# Changes to a minibinder for a RimI-like acetylase

The target was a ribosomal protein S18 acetylase RimI-like enzyme from Ruminiclostridium, possibly a single domain of it.

Target sequence: MLDINIEDDTLYIKSINKNSIGNIYSIYRNTYDFSFATGIFDLINYDQFSHQLSKFITRQEAFFLDICFKASGEAIGFVKGSIIQDEKIGWINSLAINKLYQRNGYGQKVMELLEKYLEQHFNITRNYLSVHKNNSAGIKFWSTCGYEECFNLSDICPDKSNQLIRFMYKDCSLI

Starting binder: DEYYDVYEEILIILRFLLDDDTYNEFKKSIEEAVENGDEDKLIFYVEEFYYFLSKNFQAFLFR

Co-folded model of the target and the binder:
């Protein structure tokens, strides 16, 4: 797993450690609020969560980041994904912000910081993600972040009944 | 042309979702269908891709 540390004047965003796990597990078991962000629609116990986490953290080009307020140290969410550095592409698996802090611009700020970091440190020029078609709030959020639906995936399939997932991408500017 | 661009994006996404052996097998099959202009095979692979996603949605978060 990649070792990433990002901060601005309000937040720090850093690779998870043993102190992060409790908060992340609480988000994963909160299926009412977070199923579209985690992809977990059924209750998950700690052993199931720990097993899935263990598989994810062994990936070399993966990242799993805790999002915290600098002033208090309070964890407010997480972001995770992976890169294929030789192709200059990234994948955003999941972004979750605690419901208490949603609609305050933190998700957008996190993505701006992460996208810039991936470009500067790993030369990532495009990021991809998936979002459930029924997650209209998520689709709006990613559009606000500058993500667009992939042209090619939605237009060529004659039977759209199995298209539960929307794929979106963003070309990252070289600033 | 448009079909090439579509299949290039599918292959990029599959690199994140599949193991190396499965990815390389799928990549080879798609590239052969593109080279041969086999439109029926190309449509079939897009349908299989969406069908695979609909059955494995949760797996995207951990693969």
């Amino acid at each position: 797993m990649l070792d990433i540390n990002i901060e601005d004047d309000t937040l720090y965003i850093k690779s998870i450690n043993k102190n992060s796990i409790g908060n992340i597990y609480s988000i994963y078991r909160n299926t009412y609020d977070f199923s579209f962000a985690t992809g977990i629609f059924d209750l998950i116990n700690y052993d199931q969560f720990s097993h899935q986490l263990s598989k994810f953290i062994t990936r070399q080009e993966a990242f799993f980041l805790d999002i915290c307020f600098k002033a208090s140290g309070e964890a407010i969410g997480f972001v995770k994904g992976s890169i294929i550095q030789d192709e200059k592409i990234g994948w955003i698996n999941s972004l979750a912000i605690n419901k208490l802090y949603q609609r305050n611009g933190y998700g957008q700020k996190v993505m701006e910081l992460l996208e810039k970091y991936l470009e500067q440190h790993f030369n990532i020029t495009r990021n991809y993600l998936s979002v459930h078609k029924n997650n209209s709030a998520g689709i709006k959020f990613w559009s606000t972040c500058g993500y667009e639906e992939c042209f090619n995936l939605s237009d060529i399939c004659p039977d759209k009944s199995n298209q539960l997932i929307r794929f979106m991408y963003k070309d990252c500017s070289l600033i | 042309d448009e079909y090439y661009d579509v299949y290039e994006e599918i292959l990029i996404i599959l690199r994140f979702l599949l193991d190396d052996d499965t990815y390389n097998e799928f990549k080879k099959s798609i590239e052969e269908a593109v080279e041969n202009g086999d439109e029926d095979k190309l449509i079939f692979y897009v349908e299989e891709f969406y069908y695979f996603l609909s059955k494995n949605f949760q797996a995207f978060l951990f693969r």

All structures were computed rather than measured, as was every verdict on whether a change strengthened, weakened or maintained binding.

## Round 1: Glu9His/Leu17Phe/Glu47Arg/Arg63Asn

Glu9His/Leu17Phe/Glu47Arg/Arg63Asn was expected to enhance affinity and became the incumbent. The starting binder had no reliable placement, but this one docked. In helix 1, His9 hydrogen-bonded to target Tyr128 and lay against Cys150, Phe151 and Tyr169, while Phe17 met target Trp91. Asn63, in the tail, made a backbone hydrogen bond to target Asn93; Arg47, in helix 3, found no lasting partner. Rings plausibly suited this aromatic surface, although no single change could be credited.

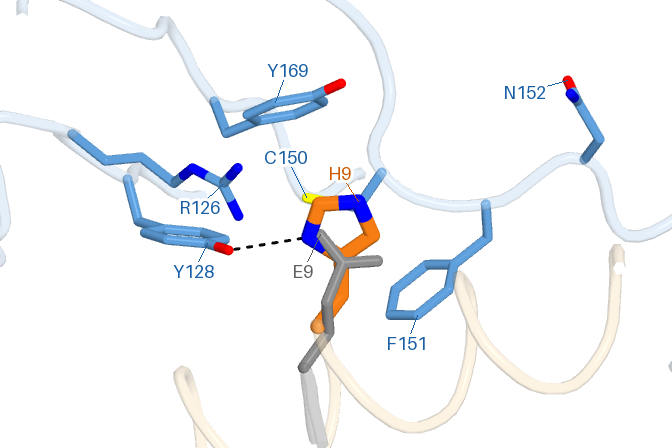
Glu9His near target Tyr128, Cys150, Phe151 and Tyr169, with the old side chain gray, the new one orange and target residues blue. Only one of the repeated predictions is pictured each time, with dashes for its possible hydrogen bonds; the text goes by what most predictions agree on, which may be fewer bonds.

## Round 2: Glu2Arg/Tyr3Ser/Ile13Phe/Phe62Leu

Glu2Arg/Tyr3Ser/Ile13Phe/Phe62Leu came out behind in the prediction. Arg2 removed a like-charge pairing with target Asp155, but Ser3 lost the tyrosine's packing against target Ile156, and Leu62 gave up faint tail contacts. Phe13 kept the isoleucine's aromatic partners, target Trp91, Tyr128, Phe151 and Phe167. The binder shifted, perhaps to accommodate that bulkier ring.

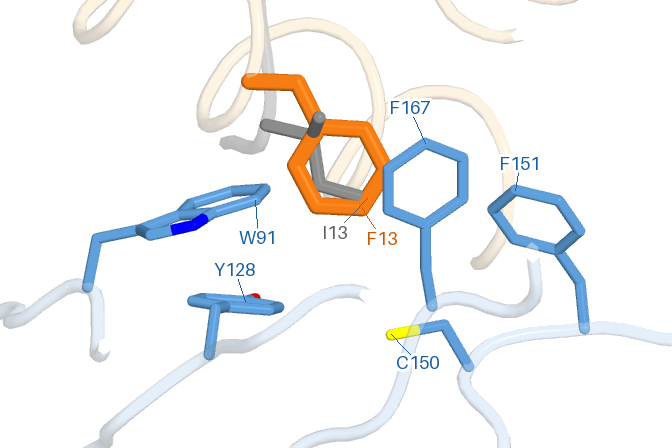
Ile13Phe among target Trp91, Tyr128, Phe151 and Phe167.

## Round 3: His9Asn/Ile13Met/Gln58Tyr/Phe60Lys

With His9Asn/Ile13Met/Gln58Tyr/Phe60Lys, affinity was expected to fall. Asn9 preserved the hydrogen bond to target Tyr128 but packed only against Phe151. Lys60 lost both a backbone hydrogen bond to target Ser130 and contact with Phe167. Met13 kept its neighbors, and Tyr58 gained several, hydrogen-bonding to target His132 in a shifted pose. Those gains apparently could not replace the two lost rings.

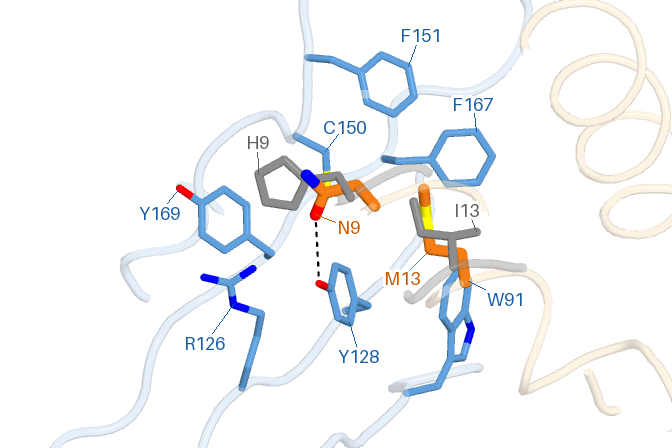
Ile13Met and His9Asn beside target Trp91, Tyr128, Phe151 and Tyr169.

## Round 4: Ile13Met/Tyr50Met

Ile13Met/Tyr50Met left predicted affinity about level, and the incumbent stayed. Met13 reached the same aromatic cluster as isoleucine. In helix 3, Met50 kept target Leu153 and Cys157 and traded Gln163 for Phe151 and Phe167, which binder Phe49 released. Flexible hydrophobic side chains seemed acceptable at both sites, suggesting that round 3 had suffered from its other changes.

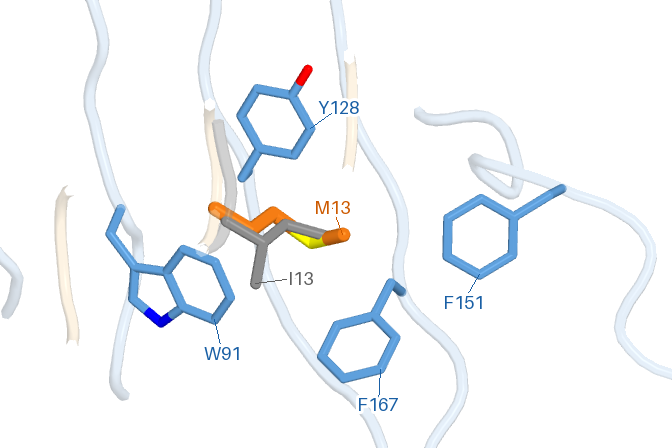
Ile13Met with target Trp91, Tyr128, Phe151 and Phe167.

## Round 5: Glu8Trp/Ile13Tyr/Arg15Asn/Phe60Ser

Glu8Trp/Ile13Tyr/Arg15Asn/Phe60Ser was expected to reduce affinity sharply. No dependable complex emerged. The changes removed the charges behind two salt bridges, binder Glu8 to target Arg126 and binder Arg15 to target Glu87. They also took away the Phe60 ring and put a large, hydroxyl-bearing ring into the hydrophobic site of Ile13. Any of these could have contributed.

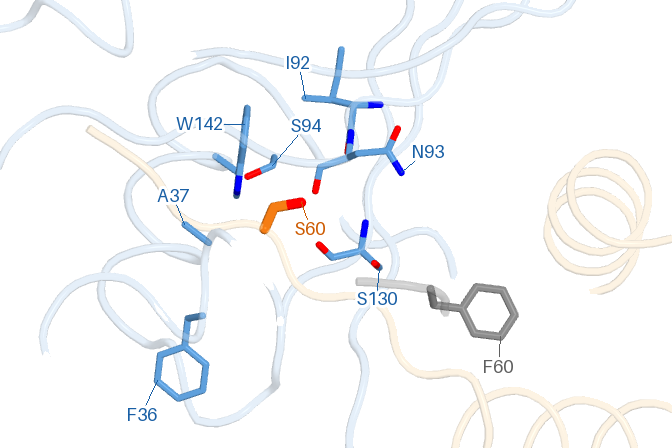
Phe60Ser near target Asn93, Ser94 and Ser130, with the variant laid onto the earlier design's pose.

## Round 6: Tyr3Asn/Ile10Glu

The prediction put Tyr3Asn/Ile10Glu behind the incumbent. Like serine before it, Asn3 let go of target Ile156. Glu10 moved from target Phe151 to Leu153, and binder Val6, His9 and Ile13 also lost Phe151. A carboxylate was probably a poor neighbor for this nonpolar patch, and new hydrogen bonds from binder Tyr50 to the target backbone did not rescue the design.

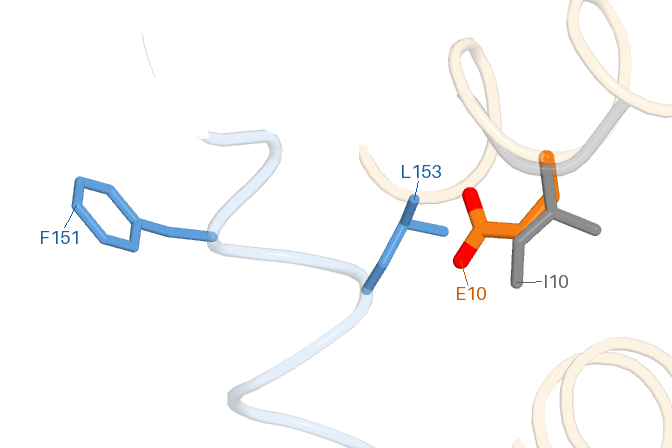
Ile10Glu beside target Phe151 and Leu153.

## Round 7: Ile10Met/Phe16Leu/Tyr50Met/Phe62Met

Lower affinity was predicted for Ile10Met/Phe16Leu/Tyr50Met/Phe62Met. Phe16 had covered target Ile83, Ile84, Ile89, Gly90 and Trp91, whereas the smaller leucine reached only Ile84 and Trp91. Met10 merely grazed target Phe151, Met50 lost target Cys157, and Met62 brushed only target Lys80. The pose moved and binder Ile13 left Trp91. Thinner packing along helix 1 was a likely cost.

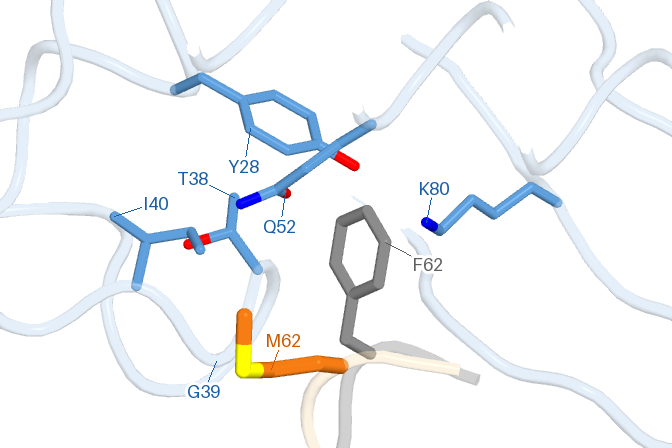
Phe62Met near target Tyr28, Ile40 and Lys80.

## Round 8: Glu8Asp/Ile12Pro/Phe17His/Phe57Leu

Glu8Asp/Ile12Pro/Phe17His/Phe57Leu roughly tied in the prediction and was not kept. Asp8 maintained the salt bridge to target Arg126, and His17 still presented a ring to target Trp91. Pro12 held target Tyr128 but lost Ile89, while Leu57 kept target Ile165 and exchanged His132 and Leu164 for Phe167. Retaining charge and ring character may have offset a shifted pose and proline's usual strain on a helix.

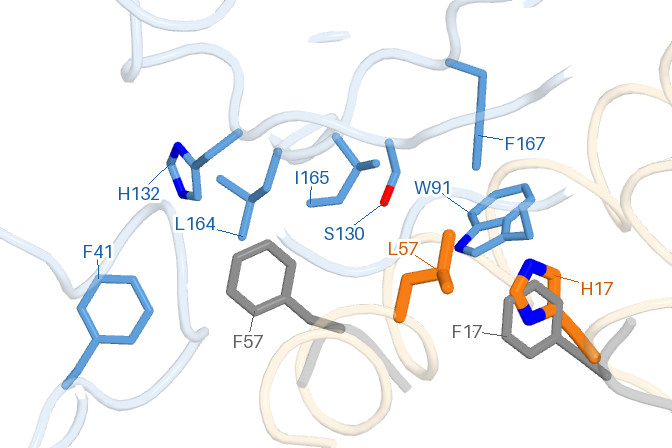
Phe57Leu and Phe17His with target Trp91, His132, Ile165 and Phe167.

## Round 9: Glu8Val/Ile13Leu/Phe57Tyr/Leu61Tyr

Glu8Val/Ile13Leu/Phe57Tyr/Leu61Tyr was expected to reduce affinity. Unlike aspartate, Val8 could not pair with target Arg126, and Leu13 lost target Phe151. In the tail, Tyr57 abandoned target His132, Leu164 and Ile165 for a glancing contact with Ser130, and Tyr61 kept target Gly39 but not Ile165. The losses were too widespread to blame on one change.

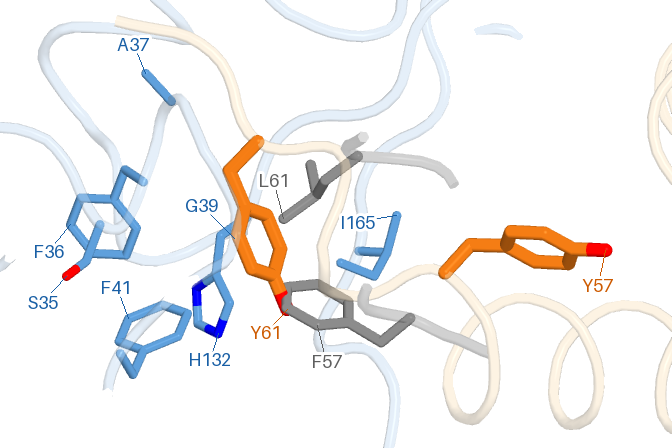
Leu61Tyr and Phe57Tyr near target Gly39, His132 and Ile165, with the old binder laid onto the new pose.

## Round 10: Ile13Thr/Val46Tyr/Arg47Val/Leu53Met

Ile13Thr/Val46Tyr/Arg47Val/Leu53Met trailed the incumbent in the prediction. Thr13 held target Trp91 and Phe167 but lost Tyr128 and Phe151, probably being too small and polar for the cluster. In helix 3, Tyr46 added target Leu153 and Cys157 to the valine's contact with Ile156. Val47 stayed clear of the target, and Met53 rested on target Phe167 as leucine had.

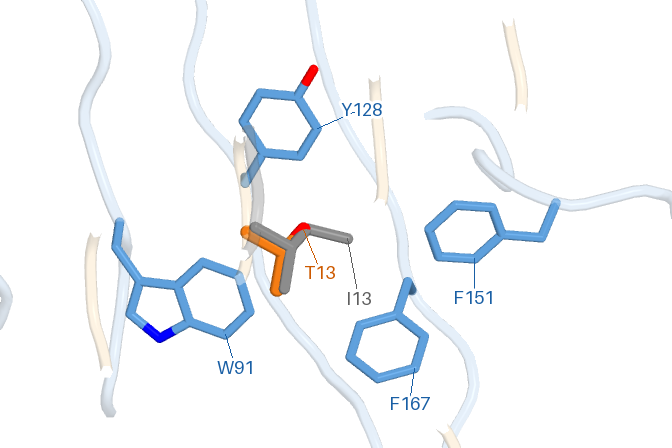
Ile13Thr among target Trp91, Tyr128, Phe151 and Phe167.

## Round 11: Tyr7Phe/Leu53Met

Tyr7Phe/Leu53Met was expected to enhance affinity greatly, and it became the incumbent. The contacts did not explain so large a gain. Binder position 7 had no steady target partner before or after, and Met53 simply inherited target Phe167. Binder Tyr50 joined it there, while several contacts disappeared elsewhere. Better packing within the binder was one possibility. Met53 had also appeared in round 10, so it did not guarantee improvement.

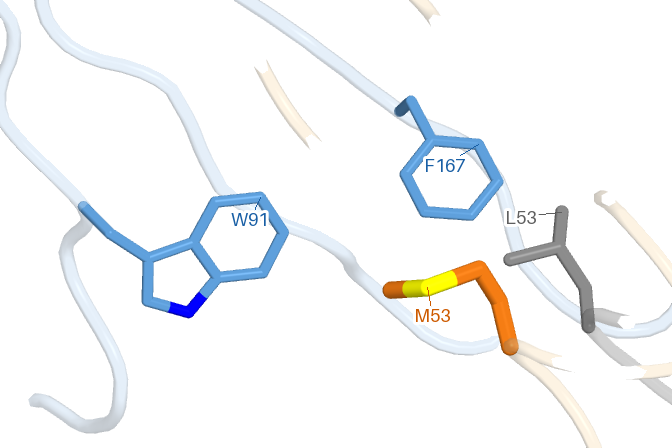
Leu53Met beside target Trp91 and Phe167.

## Round 12: Ile12Ala/Tyr50Met

Ile12Ala/Tyr50Met made little difference to predicted affinity and was set aside. Ala12 lost target Ile89 but still touched Tyr128, suggesting, as proline had, that bulk was dispensable there. Met50 kept target Phe167 and swapped Gln163 for Phe151 and Leu153, again serving as a nonpolar stand-in for tyrosine.

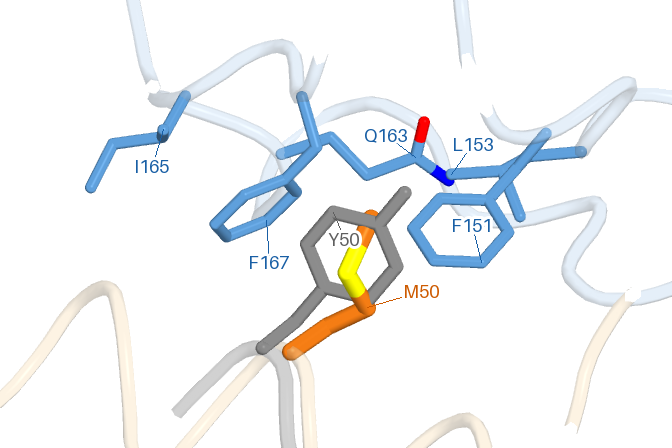
Tyr50Met near target Phe151, Leu153, Gln163 and Phe167.

## Round 13: Ile12Ala/Arg15Lys/Ala59Glu/Phe62Met

Ile12Ala/Arg15Lys/Ala59Glu/Phe62Met came out ahead in the prediction and took over as the incumbent. Lys15 retained the salt bridge to target Glu87 and added packing against it and Ile84, a fitting use of a charged tip on a hydrocarbon stem. Ala12 again touched only target Tyr128. As the pose shifted, two previously idle tail positions came within reach: Glu59 skimmed target Phe41 and Asn93, and Met62 target Ser94 and Leu95. The source of the gain was not isolated.

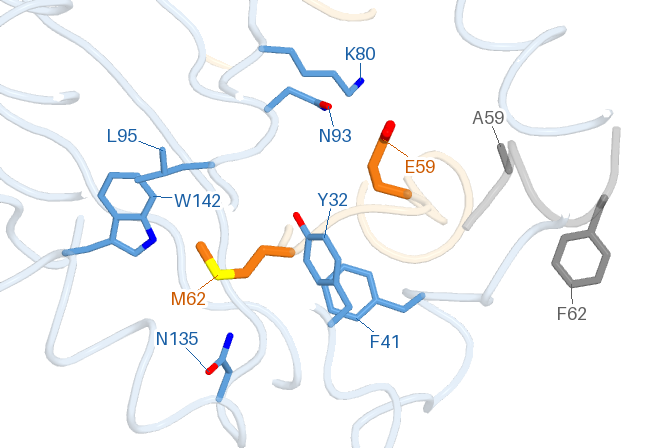
Phe62Met and Ala59Glu near target Phe41, Asn93 and Leu95, with the old binder laid onto the new pose.

## Round 14: Ile10Leu/Tyr50Asp/Glu59Trp/Leu61Tyr

For Ile10Leu/Tyr50Asp/Glu59Trp/Leu61Tyr, the model pointed to reduced affinity. Leu10 kept target Phe151, but Asp50 left target Phe167 to hydrogen-bond with the Gln163 backbone. Trp59 found no stable partner. In a shifted pose, Tyr61 gave up packing with target Tyr28, Tyr32 and Lys80 for Ala37, Thr38 and Gly39, plus hydrogen bonds to Phe36 and Lys80. The new polar contacts may have been a poor trade for hydrophobic ones.

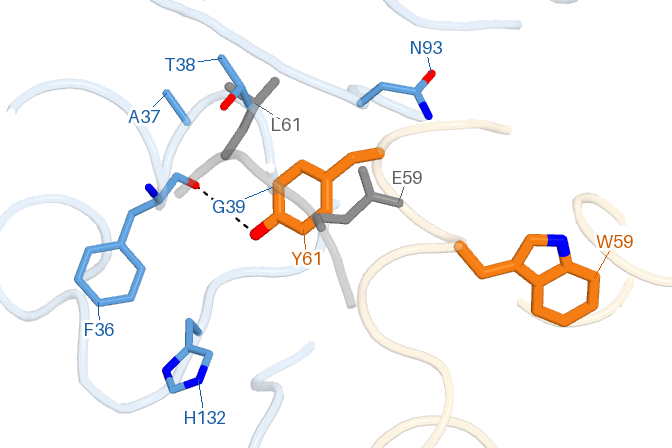
Leu61Tyr and Glu59Trp near target Phe36, Ala37, Thr38 and Gly39, with the old binder laid onto the new pose.

## Round 15: His9Arg/Phe16Trp

His9Arg/Phe16Trp fell far behind in the prediction. The binder could no longer be placed with confidence. Both changes enlarged well-surrounded side chains: His9 had sat against target Tyr128, Cys150, Phe151 and Tyr169, and Phe16 against the strands bearing target Ile84 and Trp91. Crowding at either site, or arginine's charge, could have been responsible.

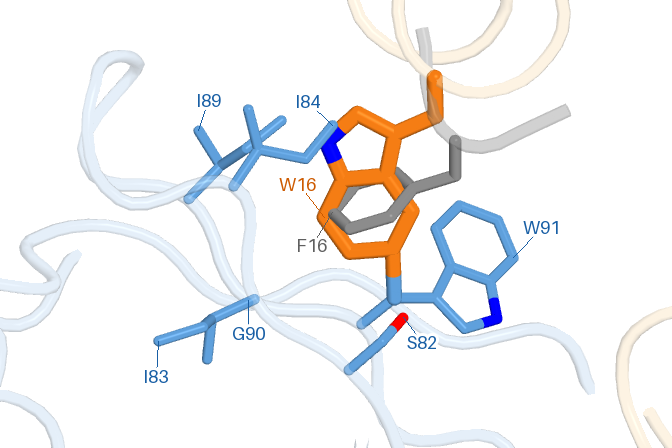
Phe16Trp beside target Ile83, Ile84, Ile89, Gly90 and Trp91.

## Round 16: Gln58Lys/Leu61Gly

Gln58Lys/Leu61Gly was expected to leave affinity essentially unchanged, so the incumbent remained. Lys58 only brushed target Gly39, as glutamine had. Gly61 lost target Tyr28, Tyr32 and Lys80 but made a backbone hydrogen bond to Ser130, and binder Phe60 made another to target Trp91 as the pose shifted. The tail seemed able to compensate through its backbone.

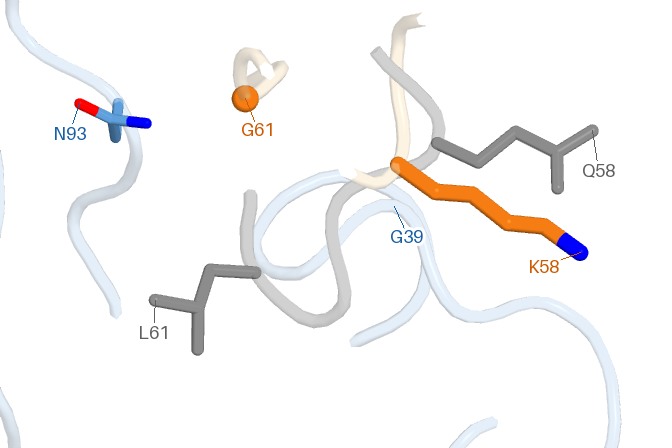
Leu61Gly and Gln58Lys near target Gly39 and Asn93, with the old binder laid onto the new pose.

## The final design and the target's preferences

The best design came from round 13 and carried the changes of rounds 1, 11 and 13. It had a confidently modelled interface and stood far ahead of the start in the prediction.

Final binder: DEYYDVFEHILAILKFFLDDDTYNEFKKSIEEAVENGDEDKLIFYVREFYYFMSKNFQEFLMN

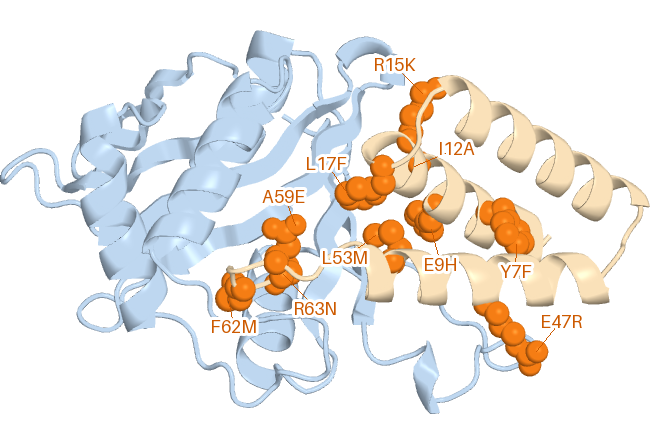
The final complex, with the target pale blue, the binder pale orange and side chains differing from the start as orange spheres.

The predictions favored a largely hydrophobic helix 1 laid across target Trp91, Tyr128, Phe151 and Phe167. Its core was binder His9, offering both a ring and a hydrogen bond; Ile13, with methionine tolerated; and Phe16, spanning the target strands. Binder Tyr3, Val6 and Ile10 covered the target loop from Phe151 to Ile156, and a ring at position 17 met Trp91. At the edges, the favored designs kept an acid at binder position 8, near target Arg126, and a base at 15, paired with target Glu87. Position 12 could be small.

In helix 3, the predictions favored nonpolar side chains against target Phe167: binder Phe49, Tyr50 or Met50, and Met53. The last arrived together with Phe7, which lay outside the interface. The tail was more adaptable, with binder Leu61 contacting target Tyr28, Tyr32 and Lys80 yet proving replaceable by glycine.

The predictions disfavored designs with small polar residues at binder position 3, acids at 10 or 50, rings or threonine at 13, tyrosine at 61, or replacements for His9, Phe16 or Phe60. Each was tried alongside other changes, so these remain patterns rather than isolated effects.